# Varying a nanobody against the glutamate mutase S-chain

The nanobody covered a largely hydrophobic surface of the glutamate mutase S-chain from Actinomycetes, where helices lay beside strands and loops carrying a few charged side chains.

Target sequence: MTGLGSPGVVPRDDAPRGDVPRGDVPRGETGRLDVVVTGTSSDAHTWNLIYLELLLTEWGNRVTNLGPCVPDALLLDHCTARVPDLIVVSSVNGHGANDGLRLIGAIRETAELAATPVVIGGKLGTLGDGSAAWGPRLRDAGYDAVFDDSVGVLQFHGFLEKLRAEARC

Starting nanobody: EVQLVESGGGVVQPGGSLRLSCAASGFTSDDDLMSWVRQAPGKGPEWVSWIIQAVGKIFYADSVKGRFTISRDNSKNTLYLQMNSLRPEDTALYYCATDKIFGGPGESSSQGTLVTVSS

The two are predicted to dock like this:
């Protein structure tokens, strides 16, 4: 069972689900995705990554969670050694838009990862939540989708199902 | 801001049952991850269960599978945890939380309700 490394648990904040365990995922689906979940180099939060890992695993994917405070080079080294089907970047410290722009530039300049789907989500800015101003900019820089901290699981699940269907073709 | 109030805790003998409630005041969405977390004396927090109503996904810690059932009543804005076959090891402060899928712990926190399982 996942032990949670969340220190002190907190309550604070924040912040914002059926009946049976893991066997509820439909068995007729094929093409499990190989997914990397990662924090950004400046973000020490772990809880957001653990949620993503648990949910993605429950949906039938093979998940590698690189953890918090991941330097760009470490992410690139990991992903070029074994190219994943999807990279999920999550940040909630308010610097995710800036860190994300830097990271996606490095990813798209890396030949092995130039076509790899990459998404980013979380609390990407602290004032005025720059996700609206940063969203198109992040997509223009190379992210396949941008999910701010108000996006629910339905949109994310739909994105994964679309990606899984395209991988079958 | 969503505020959460837990209730339903108490003292119960091993093998007994309790139903915890978590009433939310304010807006919550079917897409929100809602969860129960417990903290036993002297230990760190442990996820017990979570639910994402919109896609019908539920998680249980191995230690409670088959004994606990999480559910959510959106019309009452309330999360429930039915706890059956309680054991002394289930003694803890139980609290609920709402989280967005990417946001980590949500905008609300809970005060907790104490469950004591003892003879």
């Amino acid at each position: 069972m996942t032990g949670l490394g969340s220190p002190g648990v907190v309550p604070r904040d924040d912040a914002p689900r059926g009946d049976v365990p893991r066997g509820d995922v439909p068995r007729g689906e094929t093409g499990r995705l190989d997914v990397v979940v990662t924090g950004t180099s400046s973000d020490a939060h772990t809880w957001n990554l653990i949620y993503l890992e648990l949910l993605l695993t429950e949906w039938g994917n093979r998940v590698t969670n690189l953890g918090p405070c991941v330097p760009d080079a470490l992410l690139l080294d990991h992903c070029t050694a074994r190219v994943p089907d999807l990279i999920v970047v999550s940040s909630v410290n308010g610097h995710g838009a800036n860190d994300g722009l830097r990271l996606i530039g490095a990813i798209r300049e890396t030949a092995e990862l130039a076509a790899t789907p990459v998404v980013i989500g979380g609390k990407l800015g602290t004032l005025g939540d720059g996700s609206a101003a940063w969203g198109p900019r992040l997509r223009d820089a190379g992210y396949d989708a941008v999910f701010d901290d108000s996006v629910g699981v339905l949109q994310f699940h739909g994105f994964l199902e679309k990606l899984r269907a395209e991988a079958r073709c | 801001e969503v505020q959460l109030v837990e209730s339903g805790g108490g003292v119960v003998q091993p093998g007994g049952s309790l139903r915890l409630s978590c009433a939310a005041s304010g807006f919550t969405s079917d897409d929100d991850l809602m969860s129960w977390v417990r903290q036993a004396p002297g230990k760190g927090p442990e996820w017990v269960s979570w639910i994402i109503q919109a896609v019908g996904k539920i998680f249980y810690a191995d230690s409670v599978k088959g004994r606990f059932t999480i559910s959510r009543d959106n019309s009452k804005n309330t999360l429930y945890l039915q706890m059956n076959s309680l054991r002394p090891e289930d003694t803890a402060l139980y609290y609920c939380a709402t989280d967005k899928i990417f946001g980590g712990p949500g905008e609300s926190s809970s005060q907790g309700t104490l469950v004591t399982v003892s003879s």

Numbering runs sequentially along each chain and follows no antibody scheme. All structures and effects on binding were computed from a model's view of the interface, and none was measured. Each round began from the best design so far, and its substitutions were kept only where stated.

## Round 1: Phe102 to Leu, Gly106 to Asn

Binder Phe102 lay against target Leu52, Val88, Gly121, Phe147 and Phe156, while Gly106 had no steady partner. The variant scored below the starting design and could not be placed reliably. The smaller leucine may have underfilled the ring's site, though the asparagine could also have contributed.

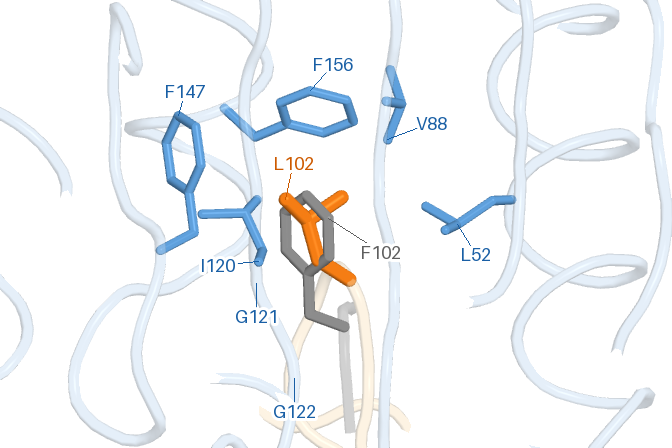
Phe102 to Leu near target Leu52, Phe147 and Phe156, with the old side chain gray, the new orange and target residues blue. Only one of the repeated predictions is pictured each time, with dashes for its possible hydrogen bonds; only those that persist from model to model count as bonds in the text.

## Round 2: Leu33 to Val, Gly106 to Phe

Binder Leu33 rested on target Tyr51, and Gly106 made no lasting contact. Predicted binding was essentially unchanged. The binder shifted, with the shorter valine still reaching Tyr51 and the phenylalanine finding no steady partner.

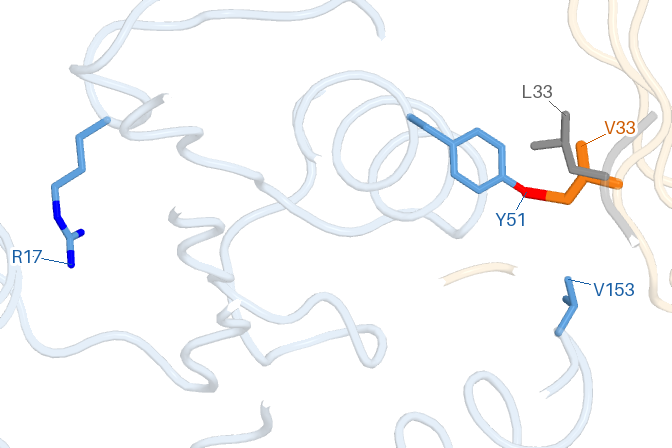
Leu33 to Val near target Tyr51 and Val153.

## Round 3: Ile52 to Leu, Gly104 to Ala

Binder Ile52 touched target Val153, and Gly104 grazed target Trp47 and Tyr51. The variant scored level with the starting design. In a shifted pose, leucine kept the Val153 contact and alanine brushed target Val92. Binder Asp31 gained hydrogen bonds to the target backbone, without evident net benefit.

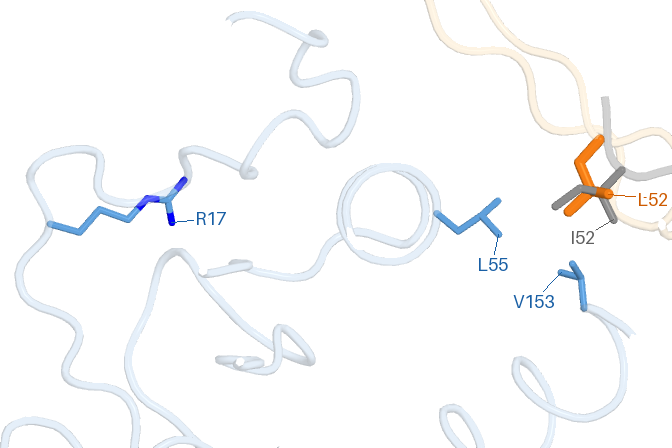
Ile52 to Leu near target Leu55 and Val153.

## Round 4: Leu33 to Val, Lys57 to Ser

Binder Leu33 contacted target Tyr51, while Lys57 skimmed target Arg17, Gly18 and Glu58. The pair was predicted to improve binding and was carried forward.

Valine stayed on Tyr51, and serine lightly touched target Leu55 and Glu58. As the pose moved, binder Asp31 hydrogen-bonded to the backbone of target Val153, and binder Ala54 met target Leu154. Shorter side chains may have allowed closer seating, although similar gains had not helped in round 3.

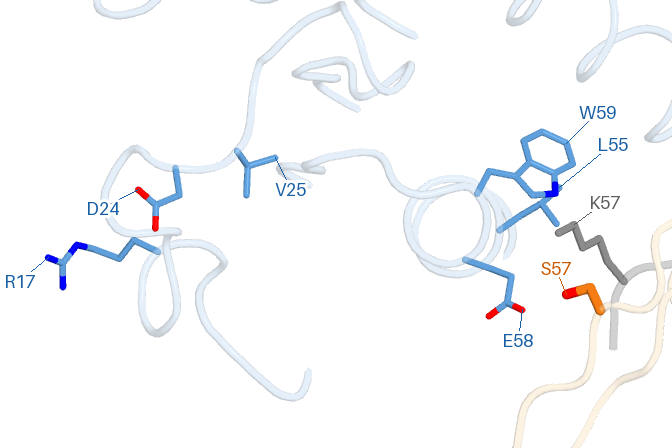
Lys57 to Ser near target Arg17, Leu55 and Glu58.

## Round 5: Ile52 to Leu, Ile101 to Phe

Both binder isoleucines touched target Leu55 and Val153, and Ile101 also reached target Tyr51 and Leu52. The modelled interaction got weaker, and no dependable pose emerged. Since Ile52 to Leu had been tolerated in round 3, the bulky ring at 101 was the likelier cause.

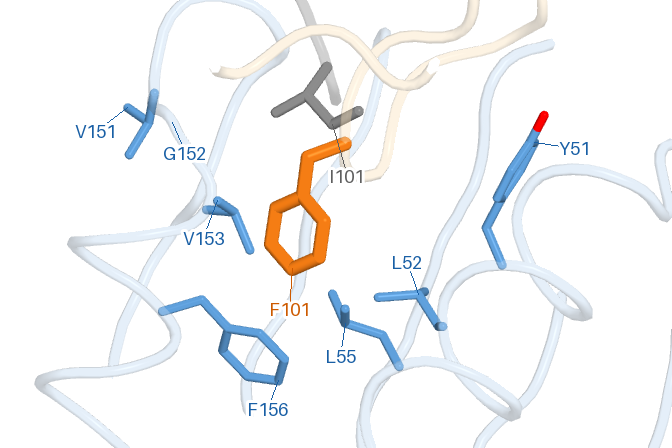
Ile101 to Phe near target Tyr51, Leu52, Leu55 and Val153.

## Round 6: Ala54 to Tyr, Asp99 to Asn

Binder Ala54 sat against target Leu154, and Asp99 against target Tyr51. These substitutions were expected to reduce affinity. Tyrosine still met Leu154, but asparagine only grazed Tyr51, and binder Val37 lost target Trp47 as the pose shifted. Looser packing along that target helix may have been responsible.

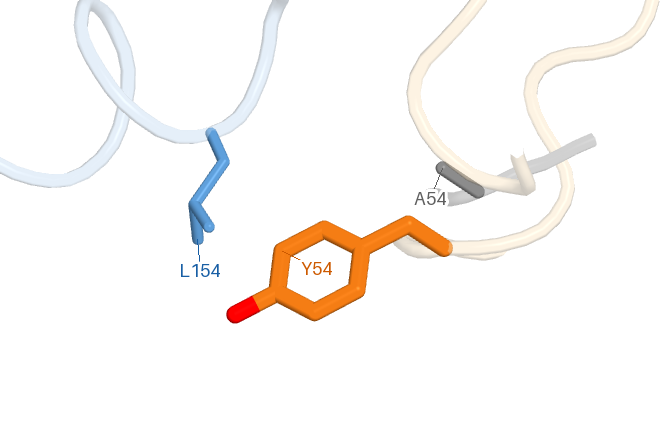
Ala54 to Tyr beside target Leu154.

## Round 7: Ser57 to Lys, Ile101 to Lys

Binder Ser57 brushed target Leu55 and Glu58, while Ile101 nestled among target Tyr51, Leu52, Leu55 and Val153. The variant scored far below the best design so far, with its placement uncertain. The starting design had accommodated Lys57, so the probable main cost was burying a charge at 101.

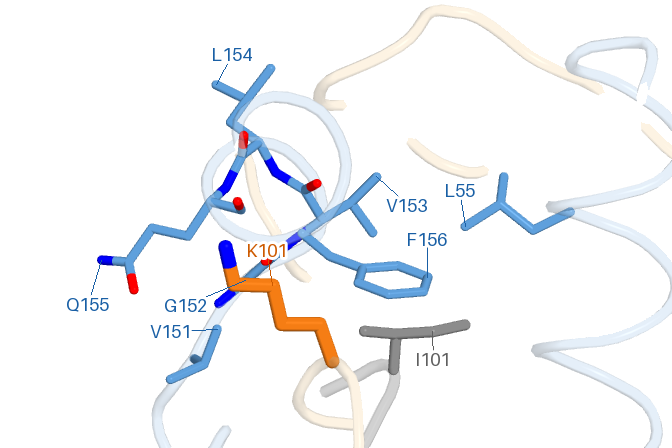
Ile101 to Lys, laid onto the earlier design's pose, near target Leu55, Val153 and Phe156.

## Round 8: Gly103 to Ala, Gly104 to Ser

Both binder glycines made only glancing contacts, Gly103 with target Val92, Lys123 and Asp149, and Gly104 with target Asn48 and Val92. The modelled interaction got stronger, and both substitutions were kept.

Serine packed against Val92, while alanine touched the target only lightly. In the altered pose, binder Lys100 gained target Val151, and binder Pro105 left target Trp47. Added packing or a less flexible loop could explain the gain, but neither substitution was tested alone.

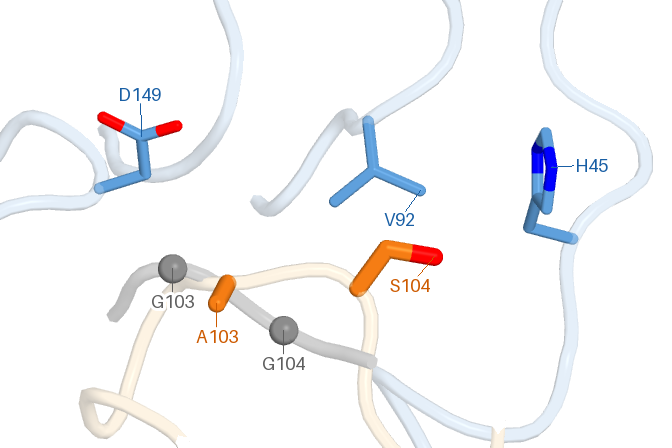
Gly103 to Ala and Gly104 to Ser near target Val92 and Asp149, with the old binder laid onto the new pose.

## Round 9: Ser29 to Gly, Phe102 to His

Binder Ser29 had no steady contact, whereas Phe102 occupied the hydrophobic site around target Phe147 and Phe156. The pair was predicted to impair binding severely, and the pose was unresolved. Histidine is aromatic but smaller and more polar, probably a poor match for these neighbours.

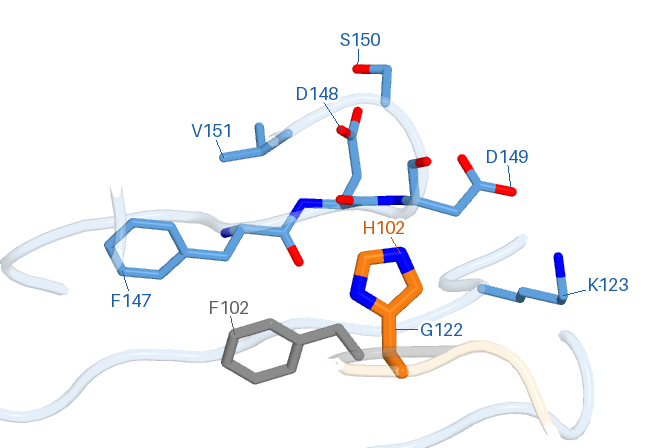
Phe102 to His near target Lys123, Phe147 and Asp149.

## Round 10: Ile101 to Leu, Phe102 to Met

Binder Ile101 and Phe102 filled adjoining sites that shared target Leu52 and Phe156. Expected affinity fell sharply, and the binder had no reliable placement. Both replacements were hydrophobic, which suggested that shape also mattered at one or both positions.

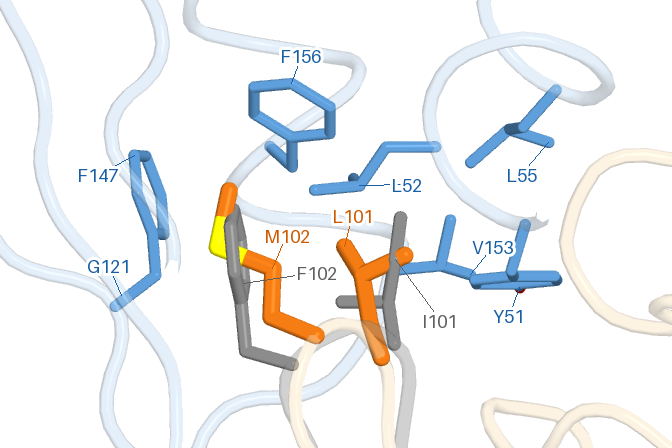
Ile101 to Leu and Phe102 to Met near target Leu52, Phe147 and Phe156.

## Round 11: Thr28 to Gln, Phe102 to Tyr

Binder Thr28 lacked a steady partner, while Phe102 reached the target's strands at Val88, Gly121 and Phe147. The modelled interaction became much weaker, leaving no trustworthy pose. Tyrosine adds only a hydroxyl, but the site may have offered it neither room nor a hydrogen bond.

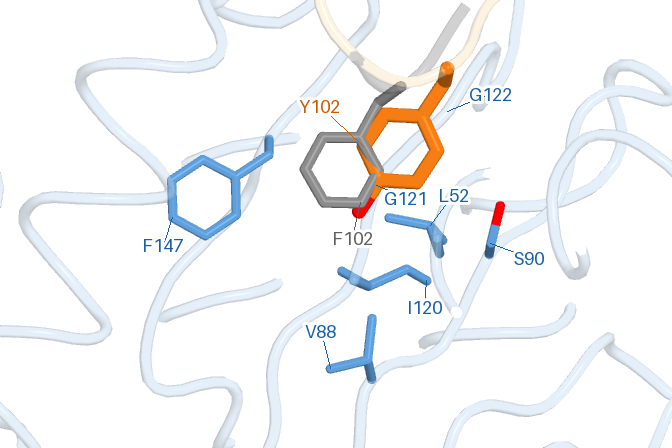
Phe102 to Tyr near target Val88, Gly121 and Phe147.

## Round 12: Ser29 to Thr, Asp30 to Ala

Neither binder residue touched the target consistently. The variant scored far below the best design so far. The replacements also made no steady contact, yet the pose moved and binder Lys100 lost target Asp149 and Val151. Local contacts did not explain this, and the effect may have been indirect.

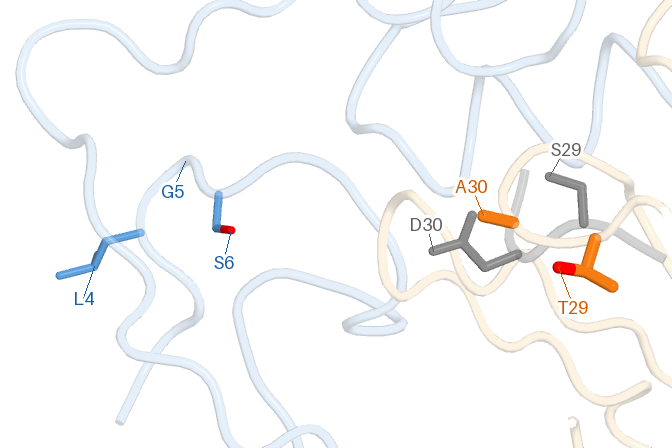
Ser29 to Thr and Asp30 to Ala, with target Leu4, Gly5 and Ser6.

## Round 13: Gln53 to Asp, Ile101 to Phe

Binder Gln53 had no lasting contact, and Ile101 touched target Tyr51, Leu52, Leu55, Val153 and Phe156. The pair was expected to reduce affinity greatly.

Aspartate found no partner, and phenylalanine lost Tyr51 and Leu55. Binder Asp31 lost its backbone hydrogen bond to Val153, and both it and Ala54 left target Leu154. The larger ring may have pushed the binder out of position.

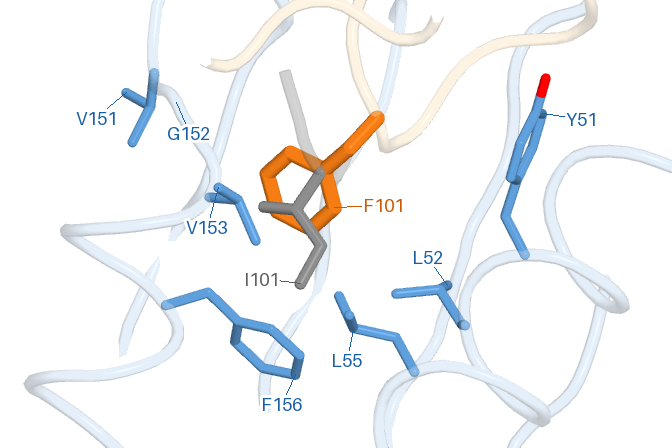
Ile101 to Phe near target Leu52, Gly152, Val153 and Phe156.

## Round 14: Ala103 to Gly, Gly106 to Phe

Binder Ala103 grazed target Asn48, Val92 and Asp149, while Gly106 had no steady partner. The variant scored far above the best design so far and replaced it.

Glycine kept the same light contacts, and phenylalanine settled against target Trp47. Among other rearrangements, binder Trp50, Asp99 and Ser104 gained target Glu58, Tyr51 and Lys123, respectively. Phe106 had found no partner in round 2, so any benefit probably depended on its surroundings, which now included Ser104.

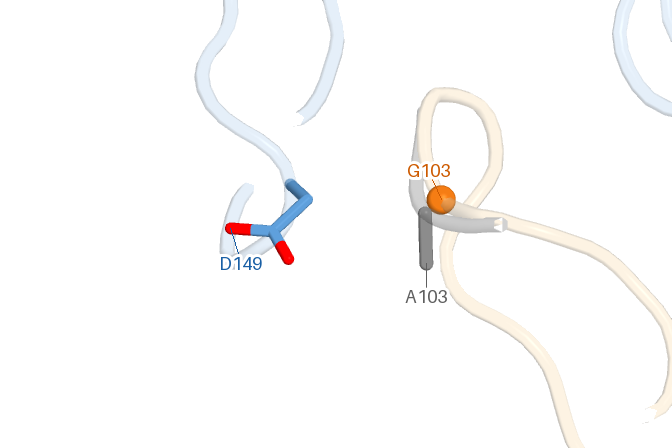
Ala103 to Gly beside target Asp149.

## Round 15: Ile101 to Ser, Phe102 to Val

Binder Ile101 now touched target Leu52, Leu55, Trp59, Val153 and Phe156, with Phe102 still in the adjoining site. The substitutions were predicted to impair binding greatly, and no clear pose emerged. The smaller side chains probably left hydrophobic space unfilled.

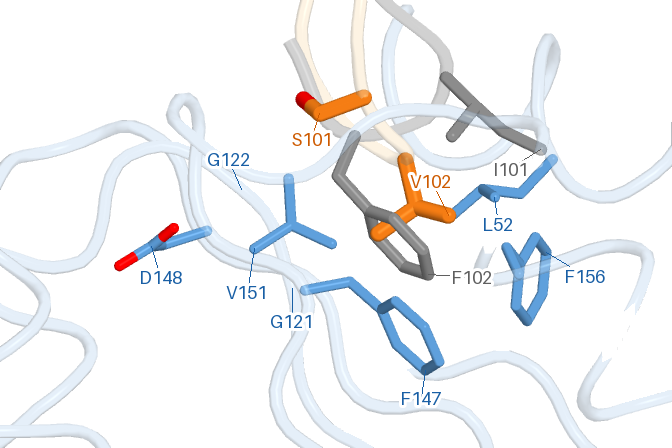
Ile101 to Ser and Phe102 to Val near target Leu52, Phe147 and Phe156.

## Round 16: Ile101 to Trp, Pro105 to Asn

Binder Ile101 lay against the target's helices, and Pro105 against target Trp47, Asn48 and Tyr51. The modelled interaction got far weaker. In a shifted pose, tryptophan contacted target Phe147 and Phe156, while asparagine hydrogen-bonded to target Lys123. That bond apparently could not make up for the lost helix packing.

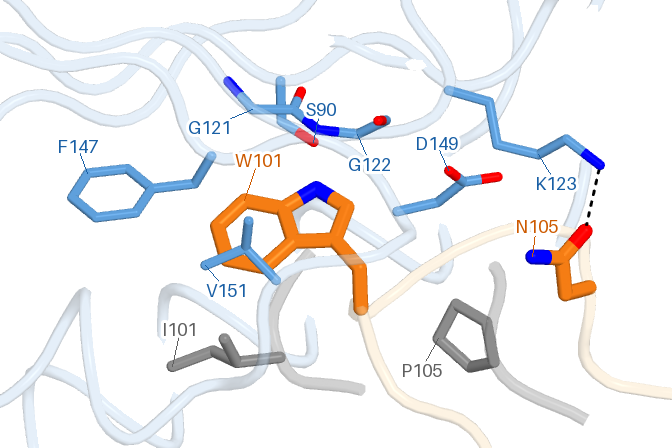
Ile101 to Trp and Pro105 to Asn near target Lys123 and Phe147.

## Round 17: Lys100 to Pro, Gly103 to Lys

Binder Lys100 rested on target Asp149 and Ser150, and Gly103 skimmed target Asn48, Val92 and Asp149. Predicted affinity dropped steeply, and the binder's position became uncertain. Proline may have distorted the loop, or lysine may have crowded the space at 103.

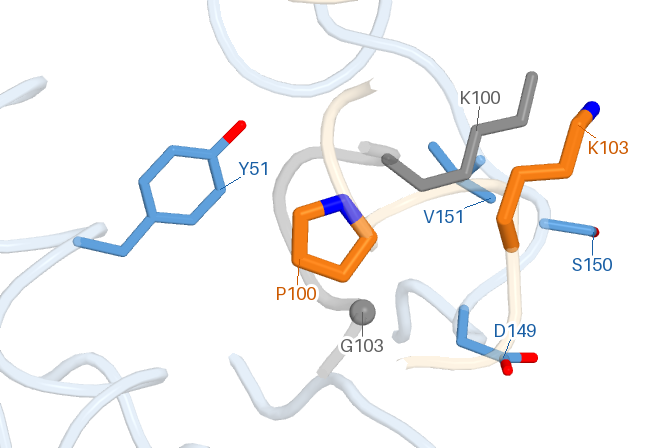
Lys100 to Pro and Gly103 to Lys, laid onto the earlier design's pose, near target Asp149 and Ser150.

## Round 18: Ile52 to Leu, Val55 to Leu

Both binder residues touched target Val153, and Val55 also met target His157. The variant scored below the best design so far. Leucine at 52 kept its contact, while leucine at 55 exchanged Val153 for target Trp59 and Leu154. Binder Ser57 lost a hydrogen bond to Trp59, perhaps displaced by its longer neighbour.

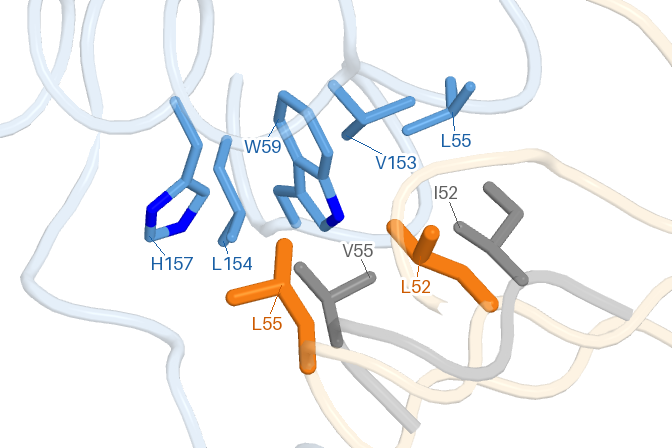
Ile52 to Leu and Val55 to Leu near target Trp59, Val153 and His157.

## The resulting design

The best design overall came from round 14 and scored far above the start, with a moderately confident predicted interface. It carried Leu33 to Val, Lys57 to Ser, Gly104 to Ser and Gly106 to Phe.

Final nanobody: EVQLVESGGGVVQPGGSLRLSCAASGFTSDDDVMSWVRQAPGKGPEWVSWIIQAVGSIFYADSVKGRFTISRDNSKNTLYLQMNSLRPEDTALYYCATDKIFGSPFESSSQGTLVTVSS

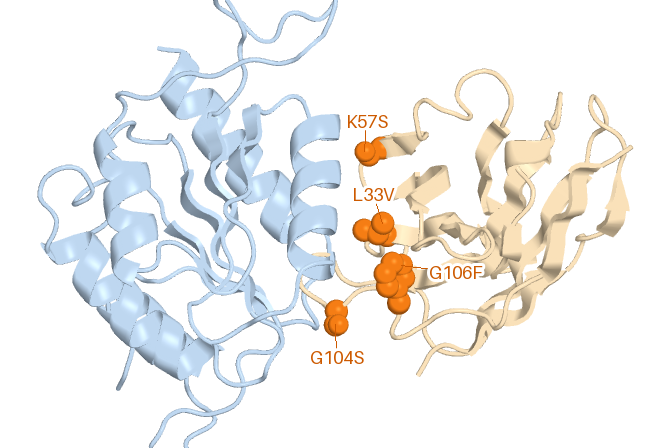
The final complex, with the target pale blue, the binder pale orange and side chains that differ from the start as orange spheres.

## What this target wants from a binder

The predictions favored a closely fitted hydrophobic core, with binder Ile101 against the target's helices and Phe102 reaching its strands. Every variant that altered either scored lower, whether the replacement was larger, smaller, polar or similarly hydrophobic, although each carried a second substitution.

Around this core, the favored binder had small residues at 103 and 104, with Pro105 and Phe106 covering target Trp47. Binder Val33 and Asp99 lay on target Tyr51, and binder Lys100 on target Asp149. Polar contacts completed the interface: binder Asp31 hydrogen-bonded to the backbone of target Val153 and Leu154, Ser57 hydrogen-bonded to target Trp59, and Glu107 formed a salt bridge with target Lys123.

The predictions argued most clearly against charge or bulky rings at binder position 101 and against replacing Phe102. More tentatively, they disfavored extra bulk at 54 or 55, proline at 100 combined with lysine at 103, and changing Ser29 and Asp30 together, even though neither steadily touched the target.